A site built mostly from loops asks a binder to do two things at once: cover exposed nonpolar side chains and find partners for the polar groups that lie between them. The target here, a fungal YjgF-like protein, presents such a surface, with smaller contributions from a helix and a strand. The binder is a nanobody (VHH). All structures and outcomes below come from computation, with no affinity measured.

Target sequence: MSSITYQNLPGPVGDCLKPLYATTAKVPVSPTTSLIYITGHIGLDLATGSLVSETPEAEFEAIFKCLDAALKHAGAARGLAQSYRLTSYLVNAEDEKTMQEVFQRLVPGHTPTWCTVLVNAINVKGMRAEITAEGAAFE

Starting nanobody sequence: QLQLVESGGGLVQAGGSMRLSCAASGSITGYVMGWHRQAPGKQRELVAAIYNDETSYDDSVKGRFTISRDNTKNTVYLQMNSLKVEDTAVYYCARKDEGRKVWKYWGQGTQVTVSS

Folding the sequences together gives this model.
Amino acid sequence: MSSITYQNLPGPVGDCLKPLYATTAKVPVSPTTSLIYITGHIGLDLATGSLVSETPEAEFEAIFKCLDAALKHAGAARGLAQSYRLTSYLVNAEDEKTMQEVFQRLVPGHTPTWCTVLVNAINVKGMRAEITAEGAAFE
Amino acid sequence: QLQLVESGGGLVQAGGSMRLSCAASGSITGYVMGWHRQAPGKQRELVAAIYNDETSYDDSVKGRFTISRDNTKNTVYLQMNSLKVEDTAVYYCARKDEGRKVWKYWGQGTQVTVSS
């Protein structure tokens, strides 16, 4: 039986999840392939851990950079390009277009499966979104 | 609005022990609390975090430091044993927001200096 590896992203974004959450769970499914499950991320600056909310564009870019870093740290060397499923919780429906545009800019041509749901609020005041992703790491 | 005040820092010889305290002006029950440190010229780093009975420690302090809390006194502690010169830093107490995703409230810090 292969074991599941739980890791936190080094630095302030991963530190924000302690002690309750890992950044990633890496699930081996074959000798050369693992699935990577990522905790939900809000708009945090990857380098500082500060909240990013000045614009929807900046907030989504911050979220996607955190997800990209988490995938790379877990062994998906191309980051978000190796995501196959995203799940987004948005406060405002009009932000979905911006979310998709930012993703396409960061990962041109990539079309993962994607579920978007509207919610009353994110559990950190002032945030527009929380997003999780699943990806795959190959040998 | 929440205030966090650290105490117990000071000068200690390597191999020694020190206990830090963090008094909160409001309830800490049901919140994630943590101790961070910042050495001169370094980024602030998480040392230990606690939520109920769940704890997390930086690898450099595992087995030497213990985080604990007393919810009735709204106080968080950091017991530091087998101190090394590398542990020299300003230590900050912090509480996460209600969403438990962001360190929102910070104390002013207390200096810990470990001499050889």

Residues are numbered sequentially along each chain, without an antibody numbering scheme. At the start, the binder's CDR1 and CDR2 loops gather around target Lys18, Pro19 and Leu20, while CDR3 reaches from target Cys16 to Asn123, Val124 and Glu130. Each trial alters the working design, meaning the best variant so far, and is compared with it.

## Trial 1

Q: What happens when T55V in CDR2 is combined with K101R in CDR3?

A: Predicted affinity is higher, and both substitutions enter the working design. Like the lysine, Arg101 forms a salt bridge with target Glu130, hydrogen-bonds to the Gly40 backbone and lies against Val124. Its broader guanidinium group offers more donors, and it adds a hydrogen bond to target Asn123. Position 55 only grazes target Pro19 before and after, though binder Glu54 now meets that proline. Neither substitution can be credited alone.

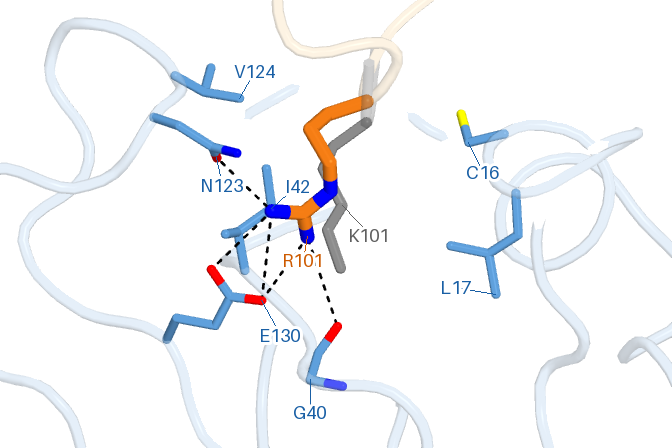
K101R near target Gly40, Asn123, Val124 and Glu130, with the old side chain gray, the new one orange and target residues blue. These views use one predicted model apiece and draw its polar contacts as dashes; the text follows the consensus of the predictions, so the two can differ.

## Trial 2

Q: How does the design respond to S56G in CDR2?

A: Computed binding goes down, so Ser56 stays. The serine rests against target Lys18 and Pro19, whereas glycine keeps only a faint contact with Pro19. The lost surface probably matters, and glycine's flexibility may also loosen this segment.

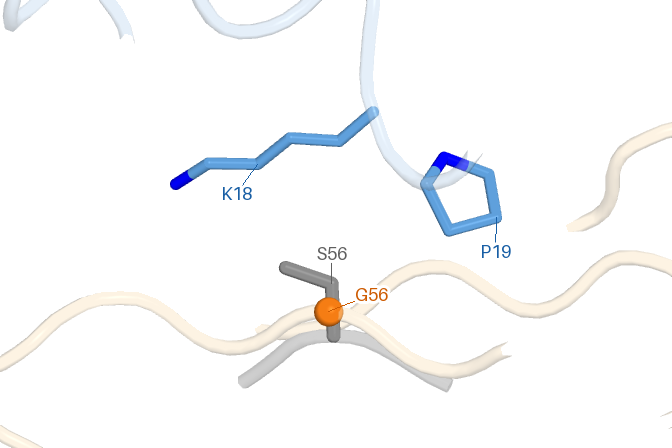
S56G beside target Lys18 and Pro19.

## Trial 3

Q: What is the effect of R101G in CDR3?

A: Predicted affinity is lower, and Arg101 is retained. Glycine has no side chain to reproduce arginine's salt bridge to target Glu130 or its packing against Val124. That is a plausible cause, but the variant cannot be placed reliably on the target, so its contacts are unknown.

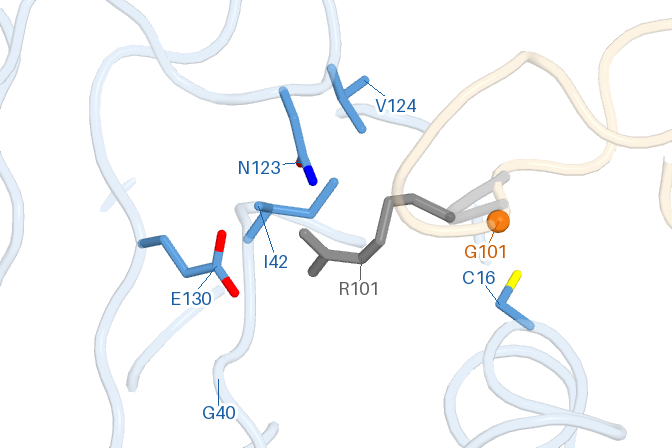
R101G with target Gly40, Asn123, Val124 and Glu130.

## Trial 4

Q: What follows from making K96I and G99E together in CDR3?

A: Computed binding goes down sharply, and neither is kept. In the working design, Lys96 lies against target Cys16 and hydrogen-bonds to the backbone of Cys16 and Lys18, while binder Gly99 just brushes target Asn123. An isoleucine side chain cannot donate such bonds. The variant's modelled arrangement is uncertain, however, and this trial cannot divide the loss between the substitutions.

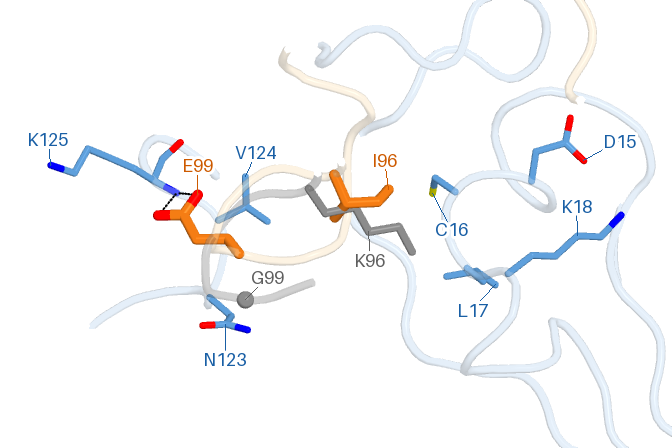
K96I and G99E with target Cys16, Lys18 and Asn123.

## Trial 5

Q: How does Y51W in CDR2 fare alongside D97F in CDR3?

A: The pair gives lower predicted affinity and is set aside. Trp51 covers target Pro19 and Leu20, as the tyrosine does. Phe97 settles against target Val124, where the aspartate only skims Asn123 and Val124. The contacts do not explain the decline, but they show that added nonpolar contact need not improve a prediction.

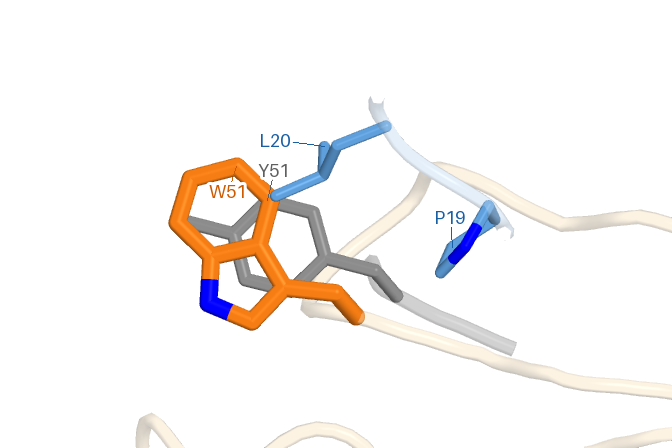
Y51W next to target Pro19 and Leu20.

## Trial 6

Q: What does Y51F, which removes a hydroxyl from CDR2, do on its own?

A: Computed binding is essentially unchanged, and the working design keeps Tyr51. Either ring sits against target Pro19 and Leu20. Nearby, binder Ala49 gains contact with that proline as binder Glu54 loses it. The hydroxyl appears dispensable, which suits a patch made of hydrocarbon side chains.

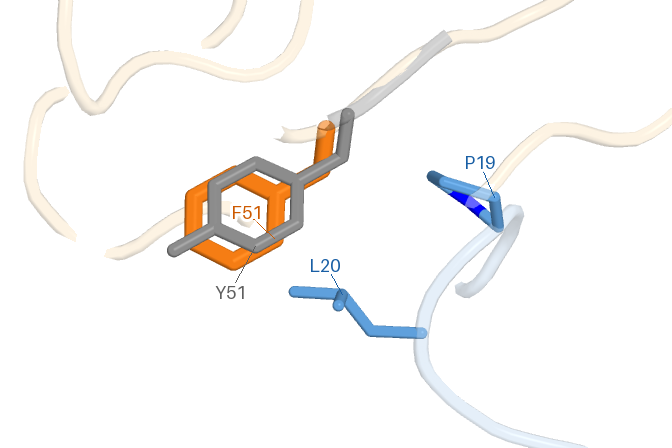
Y51F beside target Pro19 and Leu20.

## Trial 7

Q: R100N puts a short amide in place of a long, charged side chain in CDR3. What results?

A: Computed binding goes up, and Asn100 is carried forward. Both residues contact target Leu20, so the visible differences lie elsewhere. Binder Val32 now reaches target Leu20 and binder Val102 meets target Val124, while Arg101 gives up its hydrogen bonds to target Gly40 and Asn123. The smaller residue may let the neighbouring nonpolar surfaces sit closer.

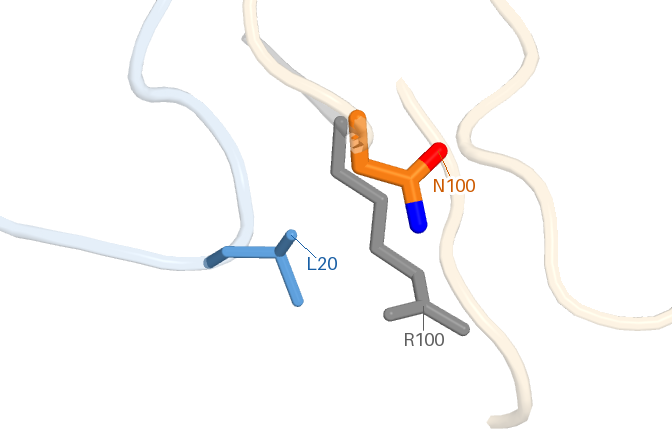
R100N beside target Leu20.

## Trial 8

Q: How does the single substitution K96V in CDR3 affect the design?

A: Predicted affinity is much lower, so Lys96 remains. No dependable bound arrangement emerges for the variant, but valine lacks both the reach and the amino group with which lysine can bond to the backbone of target Cys16 and Lys18. Replacing this lysine is enough by itself to cause a large predicted loss.

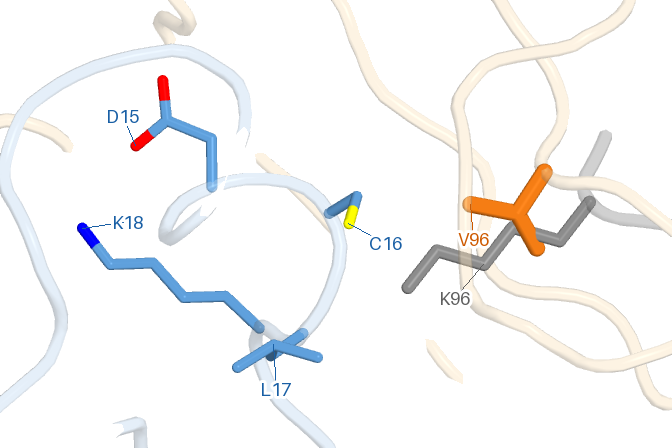
K96V with target Asp15, Cys16, Leu17 and Lys18.

## Trial 9

Q: What comes of pairing K96F with W103R, both in CDR3?

A: Computed binding goes down steeply, and both are discarded. Phe96 still leans on target Cys16 but loses the hydrogen bonds to the Cys16 and Lys18 backbone. Arg103 bonds to the backbone of target Asp15, where tryptophan has only marginal contact with Asp15 and Cys16. Although the effects are not separated, a donor added elsewhere does not seem to stand in for Lys96.

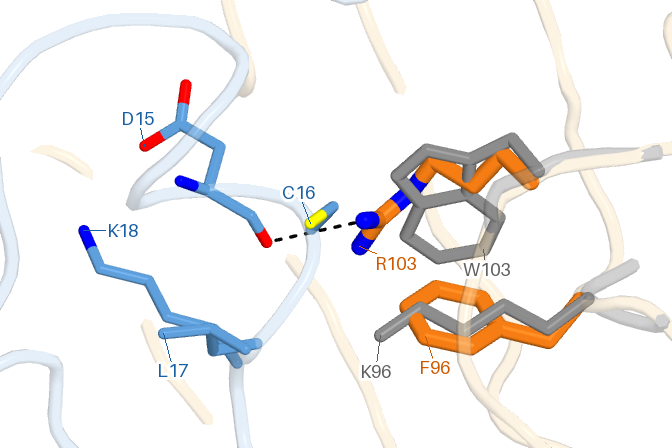
K96F and W103R near target Asp15, Cys16 and Lys18.

## Trial 10

Q: What happens with V32Y in CDR1 plus Y51P in CDR2?

A: This variant has far lower predicted affinity and is not adopted. Val32 and Tyr51 each span target Pro19 and Leu20, but Tyr32 meets only the leucine and Pro51 only the proline. Binder Ser56 also loses target Lys18, and binder Val102 loses target Val124. New hydrogen bonds from binder Leu46 and Arg101, to target Asp15 and Asn123 respectively, do not compensate. Crowding by tyrosine or backbone distortion by proline could be responsible.

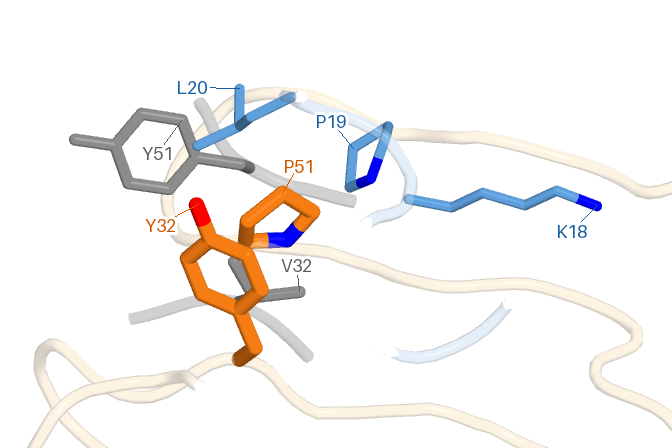
V32Y and Y51P around target Lys18, Pro19 and Leu20.

## Trial 11

Q: What does G99Q, which adds a side chain in CDR3, do to the prediction?

A: Predicted affinity stays about level, and Gly99 is kept. Glutamine lies against target Asn123, which glycine scarcely reaches. Any benefit may be offset by the cost of ordering a flexible polar side chain and drawing it out of water.

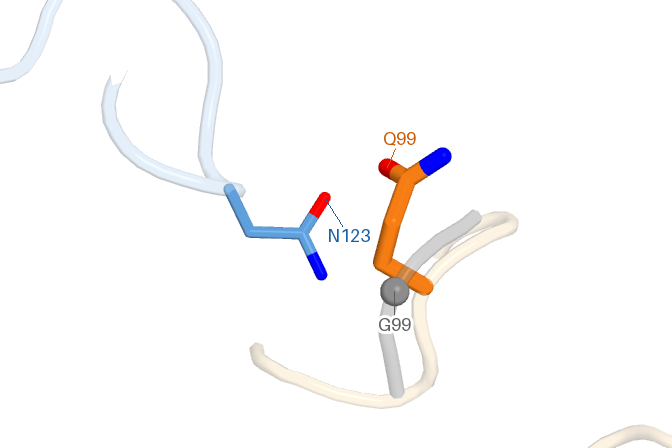
G99Q next to target Asn123.

## Trial 12

Q: V55I lengthens a CDR2 side chain by one carbon. How does it fare?

A: Predicted affinity is higher, and Ile55 joins the working design. Valine and isoleucine both make only glancing contact with target Pro19, so the contacts offer no explanation. An effect on the shape of CDR2 is possible.

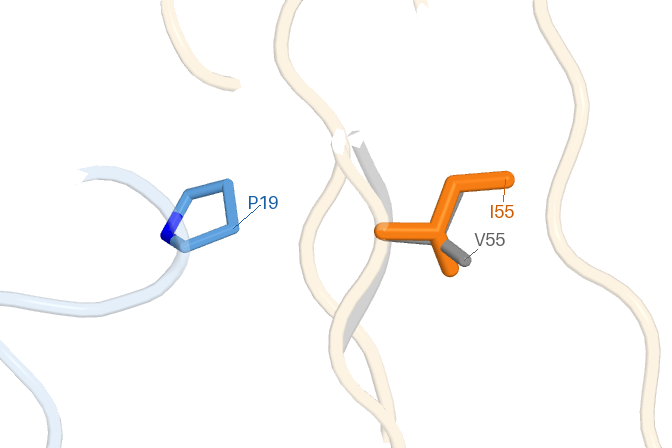
V55I near target Pro19.

## Trial 13

Q: How does the design respond to R101Y in CDR3?

A: Computed binding goes down, leaving Arg101 in place. In the current working design, arginine hydrogen-bonds to target Asn123, contacts Asn123 and Val124, and pairs with Glu130. Tyrosine instead nestles among target Leu17, Ile42 and Val124 and bonds to the Gly40 backbone. As with glycine at this position, the missing positive charge opposite target Glu130 is a likely cause.

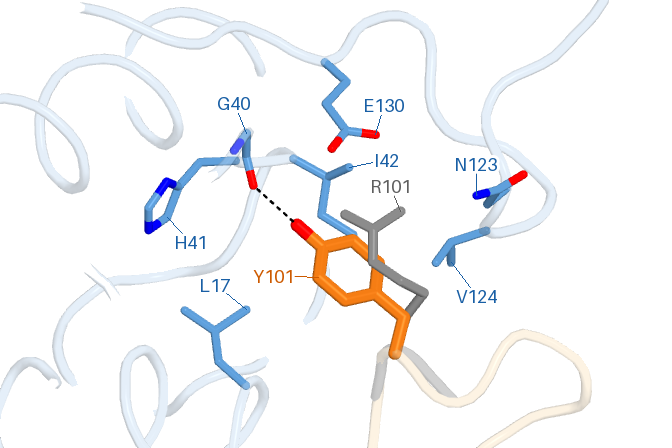
R101Y among target Leu17, Gly40, Ile42, Asn123, Val124 and Glu130.

## Trial 14

Q: What is the effect of N100H in CDR3?

A: Predicted affinity is lower, so Asn100 stays. The asparagine by now only skirts target Leu20. Histidine contacts it more fully, and binder Trp103 gains contact with target Cys16. These gains do not account for the result, though histidine and arginine both rank below the smaller asparagine, hinting that bulk is unwelcome here.

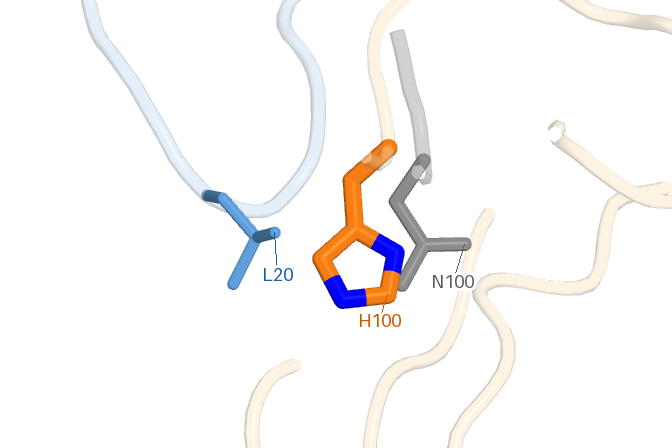
N100H beside target Leu20.

## Trial 15

Q: What does K96V in CDR3 do now that the working design carries Ile55?

A: Once more, computed binding goes down by a wide margin, and Lys96 is retained. Valine hardly reaches target Cys16, and the hydrogen bonds to the Cys16 and Lys18 backbone disappear. Binder Trp103 comes against target Cys16 without repairing the loss. This supports the inference that the site needs a long donor at position 96, since backbone carbonyls near the end of a helix often welcome a positive charge.

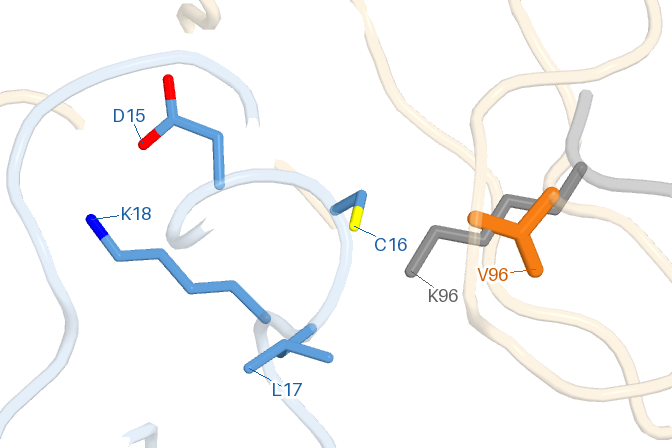
K96V beside the target stretch from Asp15 to Lys18.

## Trial 16

Q: E54I exchanges an acidic CDR2 residue for a nonpolar one. What follows?

A: Computed binding goes up, and Ile54 is carried forward. Both side chains lie against target Pro19, so the difference probably comes from the quality of that contact. Isoleucine offers hydrocarbon to the proline ring, whereas glutamate brings a charge that is costly to shield from water.

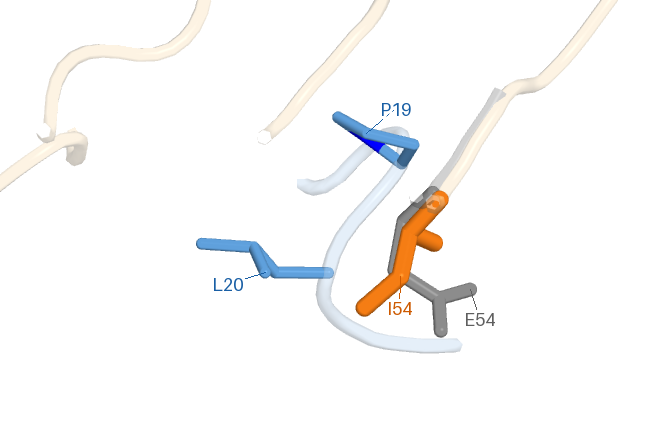
E54I near target Pro19 and Leu20.

## Trial 17

Q: How does A49V in CDR2 affect the design?

A: It gives lower predicted affinity, and Ala49 remains. Alanine contacts target Pro19, and valine extends to Lys18 as well, but binder Ser56 loses its contact with both. The branched side chain seems to displace a useful neighbour, consistent with the result of S56G.

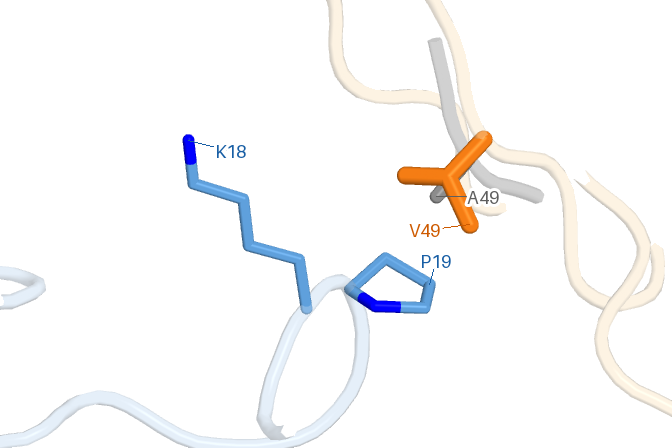
A49V beside target Lys18 and Pro19.

## Trial 18

Q: What results from I54Y in CDR2 together with N100A in CDR3?

A: Computed binding goes down, and neither substitution is kept. Tyr54 adds target Leu20 to the Pro19 contact that isoleucine makes. Ala100 brushes target Cys16 and Leu20, much as asparagine brushes Leu20. Meanwhile, binder Val32 parts from target Leu20 and binder Val102 from target Val124. These are the contacts that appear with R100N, and their loss may explain the decline, though either substitution could cause it.

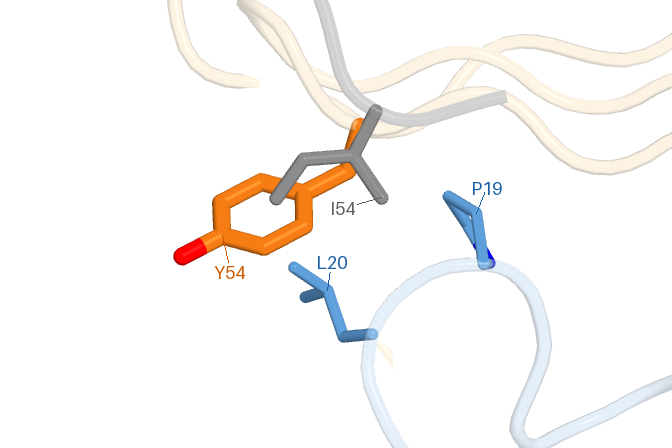
I54Y with target Pro19 and Leu20.

## The resulting design

The best design overall is the one from trial 16. It differs from the start by E54I, T55I, R100N and K101R, its predicted affinity is much higher, and its interface is modelled with confidence.

Final nanobody sequence: QLQLVESGGGLVQAGGSMRLSCAASGSITGYVMGWHRQAPGKQRELVAAIYNDIISYDDSVKGRFTISRDNTKNTVYLQMNSLKVEDTAVYYCARKDEGNRVWKYWGQGTQVTVSS

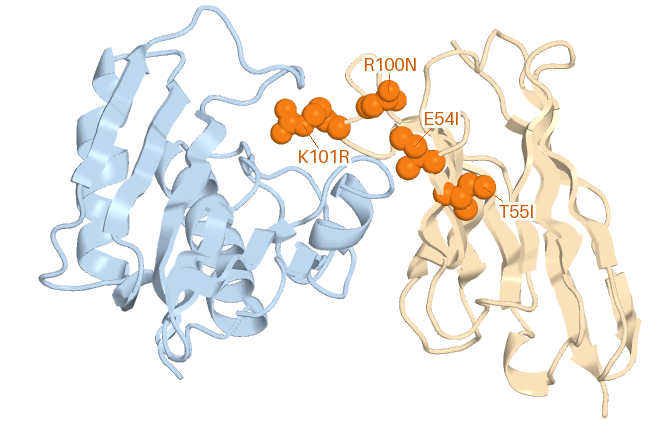
The whole final complex, with the target pale blue, the binder pale orange and the side chains that differ from the start as orange spheres.

## What this target wants

The predictions favor two positively charged anchors in the binder's CDR3. The clearest is Lys96, which bonds to the backbone of target Cys16 and Lys18: every variant lacking it has much lower predicted affinity. The other is Arg101, which pairs with target Glu130 and, together with binder Val102, rests against target Val124.

Around target Pro19 and Leu20, they favor a close-fitting, largely nonpolar cover. The binder supplies it with Val32, a tyrosine or phenylalanine ring at 51, isoleucine at 54, and the small Ala49 and Ser56. Isoleucine at 55 and asparagine at 100 are also preferred, despite little direct contact. Framework residues complete the modelled interface, Leu46 meeting target Asp15 and Lys18 and Gln43 bonding to the backbone of target Ala47, although no trial tests them.

The predictions argue against nonpolar residues at binder position 96, removing the charge at 101, glycine at 56, and extra bulk at 49 or 100. They favor side chains that match the local chemistry and leave their neighbours' contacts intact over those that simply touch more of the target.